# Nanobody substitutions against a Rhodobacterales META domain-containing protein

Target sequence: MPFMSKPPHFVPLVFSLWALLSGCQVDPAATLDSVVGPVWAAQTLDGTAFTAAATLHFSQDGKLSGKAPCNRYFGAVKFTGSDVAIGPLASTRMACEALDDEYRYLLALEDMTEVKLSLGQLILRDPAGRELTFKKQD

Starting nanobody, numbered sequentially like the target: QVQLQESGGGLVQPGGSLRLSCAASGSDFPIRRMGWYRQPPGKQREWVATIRFDGSTRYADSVKGRFAISRDNAKNTVYLQMNDLKPEDTAVYYCNAKAGLEFSWGQGTQVTVSS

Here is the predicted structure of the unmutated complex.
């Protein structure tokens, strides 16, 4: 019963100190690895709401895919830290009302050179500062 | 390695026209996407126009209707026809090409629109 024998005050202090020391260790590649897996829903393009539906998915094998406003699309992708390179995109050839929005989206996506996560939002940015932003799709 | 050379910049009066050219060399593969960016004095570089290998085009709102991008796939050359030029079009214009997973940039050509 003398549980006073193993007081928690030892264990919490050790955990707190250890947690503080390891809390600073964030591998930039591990941070960007969290973008692989989820489906991302487009939110804005160049600061303006992107109201036509579009999704983006990165797979572990250096591929990306998604649904643009009219068509499914796919291509190659390479991550290097916070840098991203997106190869030529191929798509199906369905026409729909949002085809101009689709071309805007796909062209912007191919131009992106930077990637970051900020508060659960995926942000892609091109060399001229144009951004394409996404949130995780449920 | 892709190398890009812009030409056709210069001084022009408001309302005038210029045609920029950008020749690409050193690529073993077709260049699937070419385009133009510009950097106005004291400002960040901004996107102007893009053309894909299939001829599809997109334009920034500020130049839509006044600028026309085209390409000659046999020469790996992109052109920017700039009409109805305005003082705010004054910038260094940069050609851009994407080959595979890499971007390449030219050295730029100065366009100055002033009376």
């Amino acid at each position: 019963m003398p549980f006073m024998s193993k007081p928690p005050h030892f264990v919490p202090l050790v955990f707190s100190l250890w947690a503080l020391l390891s809390g600073c260790q964030v591998d930039p590649a591990a941070t960007l690895d969290s973008v692989v897996g989820p489906v991302w829903a487009a939110q804005t393009l160049d600061g303006t709401a992107f109201t036509a539906a579009a999704t983006l998915h990165f797979s572990q094998d250096g591929k990306l895919s998604g649904k643009a406003p009219c068509n499914r699309y796919f291509g190659a992708v390479k991550f290097t830290g916070s840098d991203v390179a997106i190869g030529p995109l191929a798509s199906t050839r369905m026409a729909c009302e949002a085809l101009d929005d689709e071309y805007r989206y796909l062209l912007a996506l191919e131009d992106m050179t930077e990637v970051k996560l900020s508060l659960g939002q995926l942000i892609l940015r091109d060399p001229a500062g144009r951004e394409l932003t996404f949130k995780k799709q449920d | 390695q892709v190398q890009l050379q812009e030409s056709g910049g210069g001084l022009v009066q408001p309302g005038g026209s210029l045609r920029l050219s950008c020749a690409a060399s050193g690529s073993d593969f077709p260049i699937r996407r070419m385009g133009w960016y510009r950097q106005p004095p004291g400002k960040q570089r901004e996107w102007v126009a893009t053309i894909r290998f299939d001829g599809s085009t997109r334009y920034a709102d500020s130049v839509k209707g006044r600028f026309a991008i085209s390409r000659d796939n046999a020469k790996n050359t992109v052109y920017l026809q700039m009409n109805d030029l305005k003082p705010e079009d004054t910038a260094v214009y940069y050609c851009n090409a994407k080959a595979g997973l890499e971007f390449s940039w030219g050295q730029g050509t100065q366009v100055t629109v002033s009376s």

All structures and changes in binding described here are predictions, not measurements.

## R32H

What does histidine do in place of this CDR1 arginine? The variant outperforms the starting design by a wide margin in silico and becomes the incumbent. Both side chains rest against target P88, and binder F103 now reaches target P127. These small differences do not explain so large a gain.

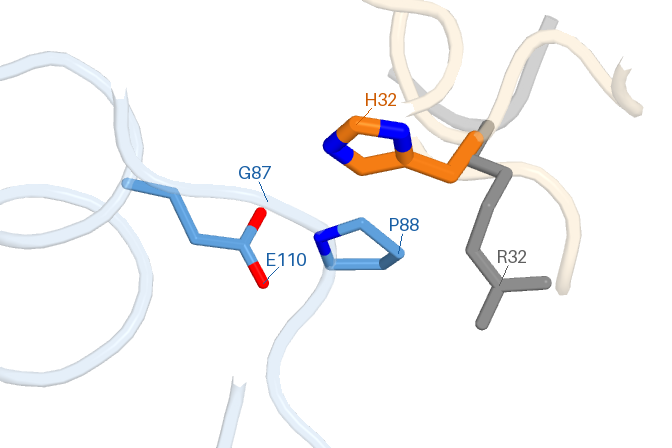
R32H near target G87, P88 and E110, with the old side chain gray, the new one orange and target residues blue. Only one of the repeated predictions is pictured each time, with dashes for its possible hydrogen bonds; some don't hold up in repeat predictions, and the text doesn't count them.

## G100L

Can leucine replace this CDR3 glycine? It is predicted to impair binding severely. G100 skims target I86, G87 and P88, whereas the leucine variant cannot be placed reliably on the target. The loop may need glycine's small size or backbone flexibility.

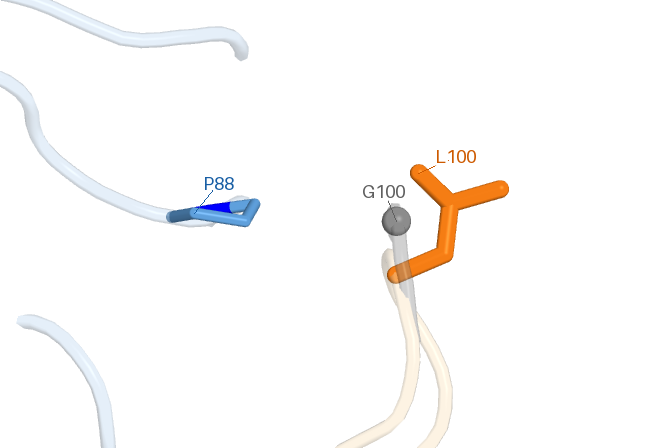
G100L beside target P88.

## G100S

How does the smaller serine fare here? It scores below the incumbent. S100 still grazes target G87 and P88 but no longer I86, suggesting that even a short side chain disturbs the loop's fit.

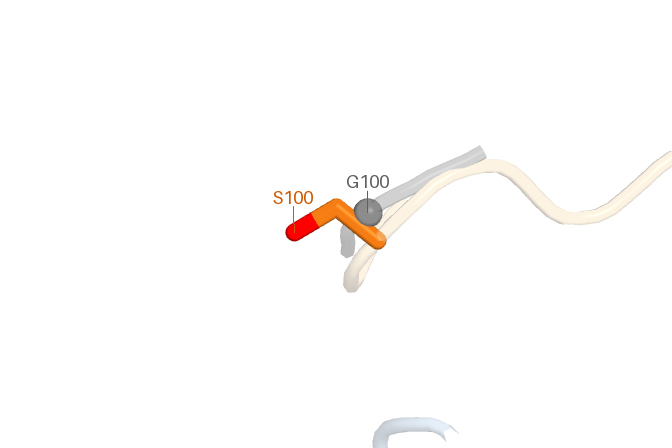
G100S, with the old binder laid onto the new pose.

## R58K

Can lysine stand in for arginine in CDR2? The variant underperforms in silico. R58 forms a salt bridge with target D100 and lies against target Y103 and L107, while lysine retains only the L107 contact. Keeping the charge does not preserve arginine's interactions, perhaps because lysine is shorter.

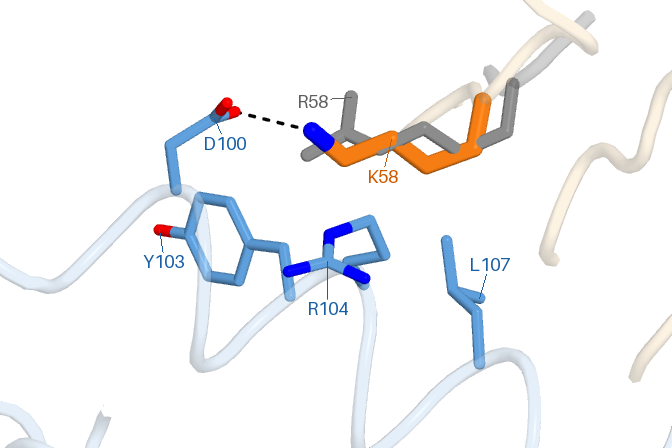
R58K with target D100, Y103, R104 and L107.

## L101S

What if this CDR3 leucine becomes serine? The result is far inferior by the score. L101 covers a nonpolar patch of target A76, V77, A85 and I86, and with serine no dependable binding mode emerges. A small polar side chain probably leaves that patch exposed.

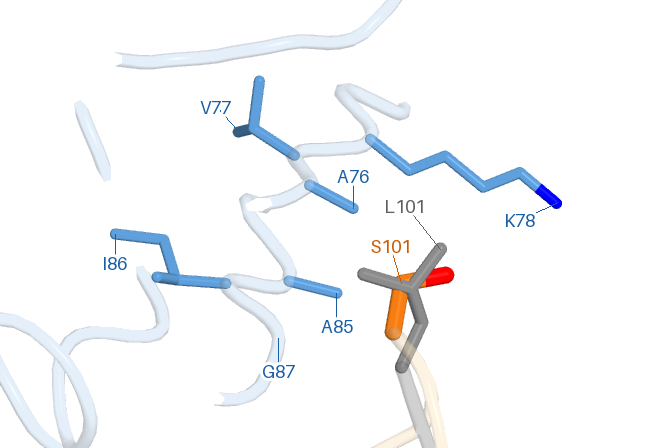
L101S with target A76, V77, K78, A85, I86 and G87.

## L101W

How does tryptophan do at the same position? It is predicted to impair binding. The ring keeps leucine's contacts and extends to target K78 and G87. Elsewhere, binder Y37 gains a hydrogen bond to target D126, and binder R58 meets target R104. Broader contact need not mean better fit, and the rigid ring may be too bulky.

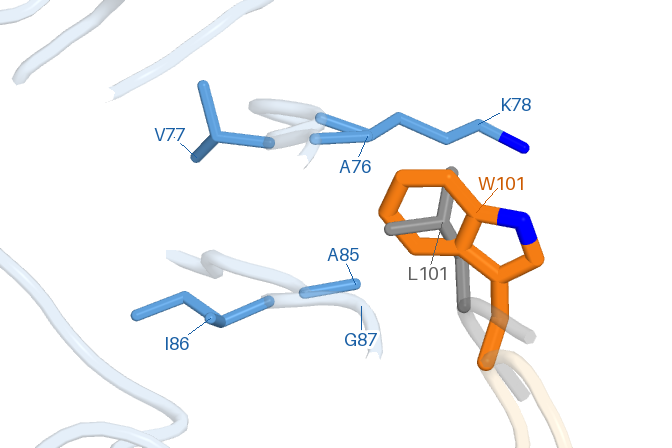
L101W with target A76, V77, K78, A85, I86 and G87.

## G100T

What does threonine do in place of the CDR3 glycine? The variant scores below the incumbent. Of glycine's light contacts, only that with target P88 remains, although binder H32 gains a hydrogen bond to target E110. Together with leucine and serine, this suggests that the loop prefers no side chain here.

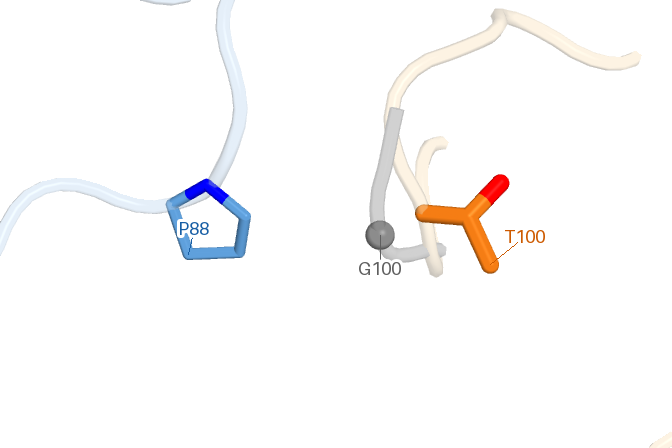
G100T beside target P88.

## L101M

Can methionine take over from the CDR3 leucine? The two are about level in silico, so the incumbent stays. Methionine covers the same target patch and also reaches K78. Being flexible, nonpolar and similar in size, it plausibly does the same job.

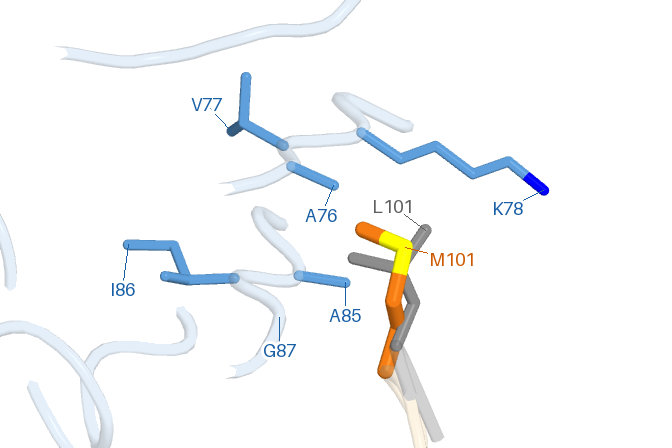
L101M with target A76, V77, K78, A85, I86 and G87.

## H32W+F103T

What happens when CDR1 gains a tryptophan and CDR3 trades phenylalanine for threonine? The pair underperforms badly in silico. Binder H32 rests on target P88, and binder F103 on target T113 and P127, but neither replacement keeps a stable contact. Either loss, or both, could account for the drop.

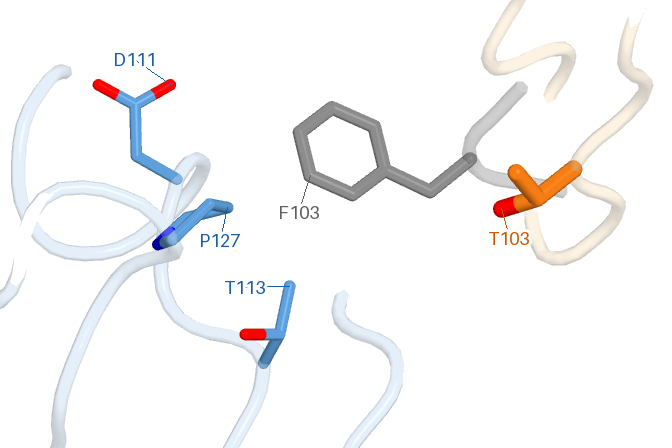
F103T, one of the paired substitutions, with target D111, T113 and P127.

## S56I

How does isoleucine compare with serine in CDR2? It is predicted to improve binding, and the variant becomes the incumbent. Serine has no lasting contact with the target, whereas isoleucine reaches Y103 on a target helix. Burying nonpolar surface against that ring probably outweighs the loss of a salt bridge between binder R52 and target E110.

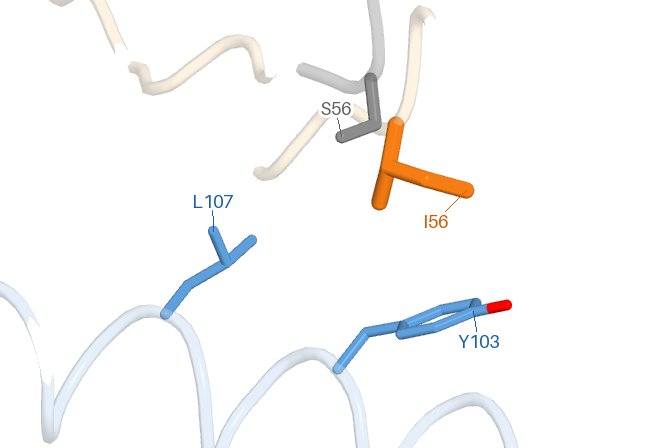
S56I with target Y103 and L107.

## H32W+R33I

Can CDR1 take two hydrophobic residues side by side? This variant is inferior by the score. Binder position 32 loses its contact with target P88 and its hydrogen bond to E110, while position 33 loses its salt bridge to target D111.

The nanobody also shifts. Its W47 moves from target R130 to P127 and A128, its Y37 leaves target A128, and its R58 leaves target D100, though its R52 regains target E110. With so much rearranged, neither substitution can be singled out.

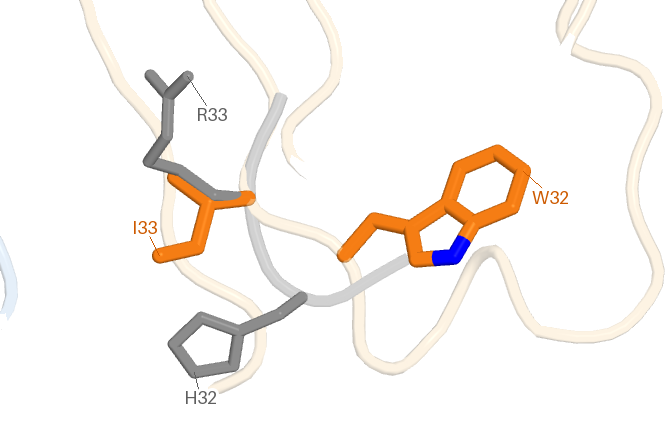
H32W+R33I, with the old binder laid onto the new pose.

## R33H+R52I

What follows from replacing an arginine in each of CDR1 and CDR2? The variant scores far below the incumbent. Binder H33 hydrogen-bonds to target E110 and D111 but lacks arginine's salt bridge to D111. Binder I52 touches target L107, as R52 does. Removing positive charge beside the acidic pair is a plausible cause, though the two effects cannot be separated.

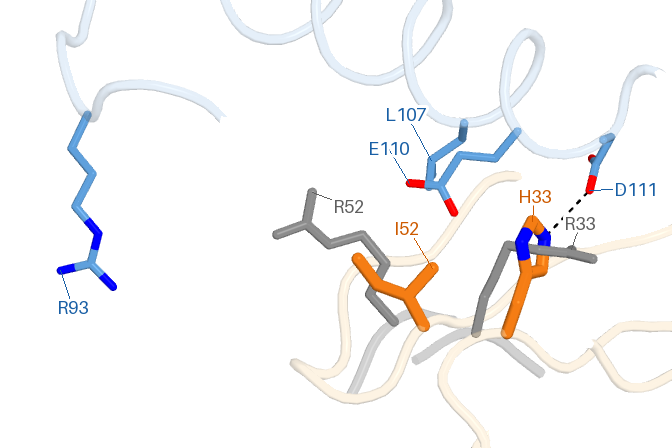
R33H+R52I with target R93, L107, E110 and D111.

## D54E+I56L

What do two conservative substitutions in CDR2 bring? Together they outperform the incumbent in silico, and both are carried forward. Neither acid at binder position 54 holds a contact with the target. Binder L56 keeps target Y103 and adds L107, and the salt bridge from binder R52 to target E110 returns. Leucine's shape may suit the helix better, but an indirect contribution from E54 is possible.

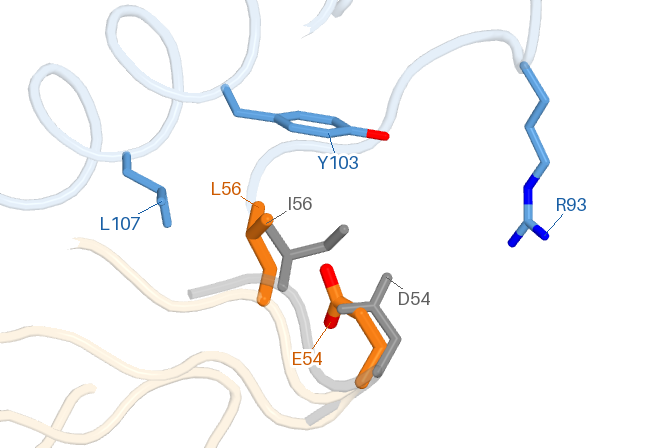
D54E+I56L with target R93, Y103 and L107.

## K98V

Can valine replace this CDR3 lysine? It is predicted to impair binding sharply. K98 donates hydrogen bonds to the backbone of target I86 and E110, whereas valine only brushes I86. A long side chain ending in a donor seems necessary to reach those carbonyls.

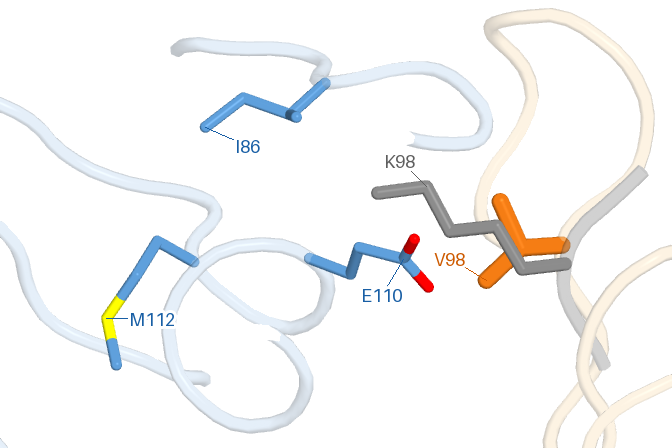
K98V with target I86, E110 and M112.

## H32W+R33I

How does this CDR1 pair behave now that CDR2 carries E54 and L56? It again underperforms in silico. Binder W32 loses target P88. Binder I33 merely grazes target E110, giving up arginine's salt bridges to E110 and D111 and its hydrogen bond to the L107 backbone.

The pose shifts as well, with binder W47 and Y37 changing as before. Binder L56 leaves target Y103, and binder R58 pairs with target D111. The original CDR1 pair of the incumbent may help hold the whole nanobody in position.

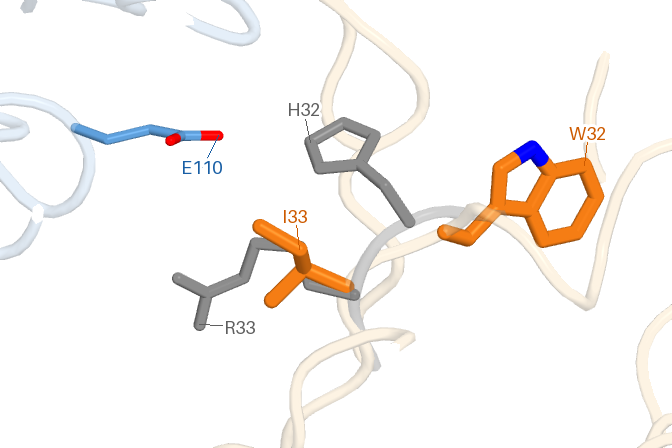
H32W+R33I near target E110, with the old binder laid onto the new pose.

## L101V

What does shortening the CDR3 leucine to valine do? The variant is inferior by the score. Leucine touches target A76, A85 and I86 in this incumbent, but valine reaches only A85. Nonpolar character is apparently insufficient without the length to span the patch.

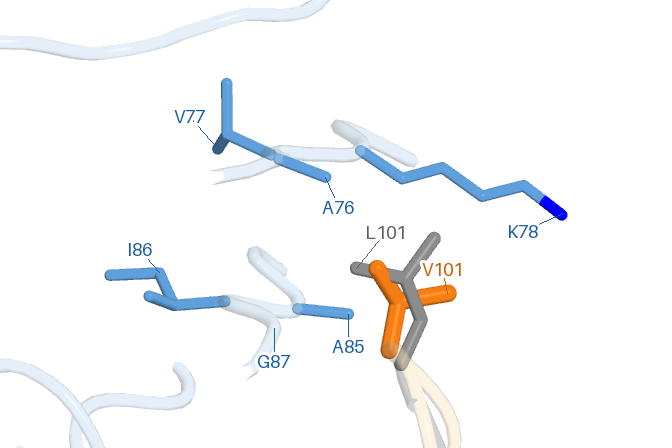
L101V with target A76, V77, K78, A85, I86 and G87.

## R58G+F103K

What happens when CDR2 loses an arginine and CDR3 gains a lysine? The combination scores above the incumbent and replaces it. Binder G58 only skims target L107, giving up arginine's bonds to target D100 but also its possibly repulsive approach to target R104. Binder K103 keeps target T113 and exchanges P127 for a salt bridge to D83 and a hydrogen bond to the V84 backbone.

Elsewhere, binder T50 hydrogen-bonds to target D111, binder H32 reaches target G87 and binder L101 regains target V77, while binder K98 loses its bond to target I86. Lysine's new partners offer an attractive explanation, but neither substitution is tested alone.

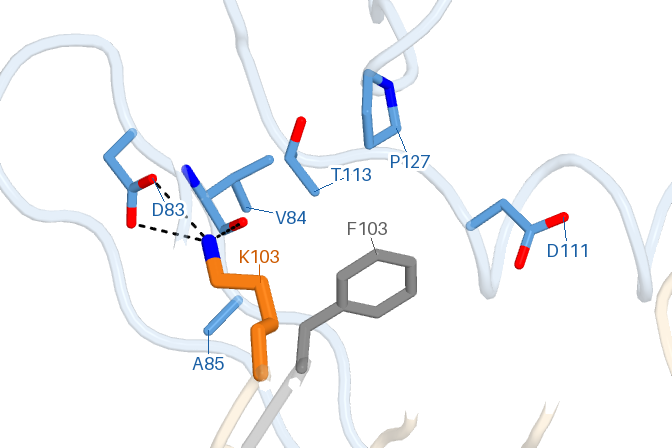
F103K, one of the paired substitutions, with target D83, V84, A85, D111, T113 and P127.

## L101R

How does arginine fare in place of the CDR3 leucine? It underperforms heavily in silico. Arginine retains target A85 and I86 but loses A76 and V77, and its charge probably suits this nonpolar patch poorly. Binder K98 recovers its bond to target I86, but binder K103 loses its salt bridge to target D83, binder H32 leaves target G87, and binder R45 leaves target P127.

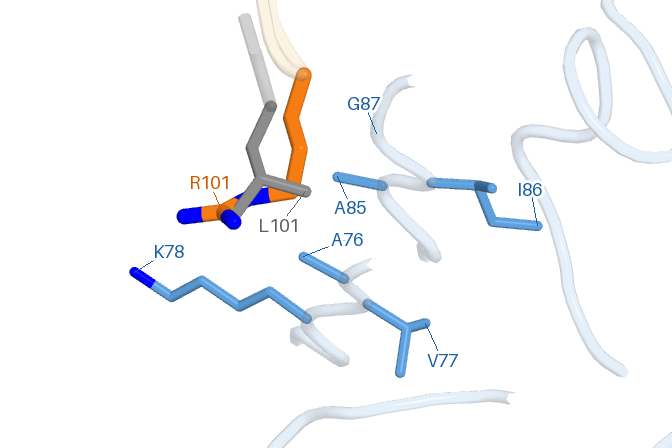
L101R with target A76, V77, K78, A85, I86 and G87.

## The final design

The best design overall carries R32H+D54E+S56L+R58G+F103K. It scores far above the starting nanobody, and its interface is predicted with confidence.

Final sequence: QVQLQESGGGLVQPGGSLRLSCAASGSDFPIHRMGWYRQPPGKQREWVATIRFEGLTGYADSVKGRFAISRDNAKNTVYLQMNDLKPEDTAVYYCNAKAGLEKSWGQGTQVTVSS

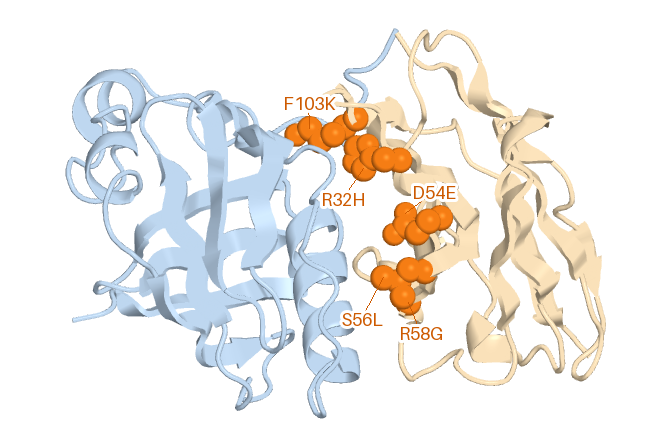
The final complex, with the target pale blue, the binder pale orange and side chains that differ from the start shown as orange spheres.

## What this target wants

In CDR3, the predictions favor glycine at 100 and a medium-sized nonpolar residue, leucine or methionine, at 101 over target A76, V77, A85 and I86. They also favor lysine at 98, which hydrogen-bonds to the target E110 backbone. Lysine at 103 reaches target D83 and V84, though it is supported only in combination with G58.

In CDR1 and CDR2, they favor histidine at 32 against target G87 and P88, and a branched hydrophobic residue at 56 against target Y103 and L107. Binder R33 and R52 supply positive charge to the acidic patch of target E110 and D111, with the evidence for both coming from paired substitutions. The nanobody's framework residues Y37, R45, W47 and W105, never varied here, complete the modelled interface along target D126 to R130.

The predictions argue against adding a side chain at binder position 100, placing a short, bulky or charged one at 101, or swapping K98 for valine. They also disfavor lysine in place of R58 and every tested pair that introduces W32 or removes R33.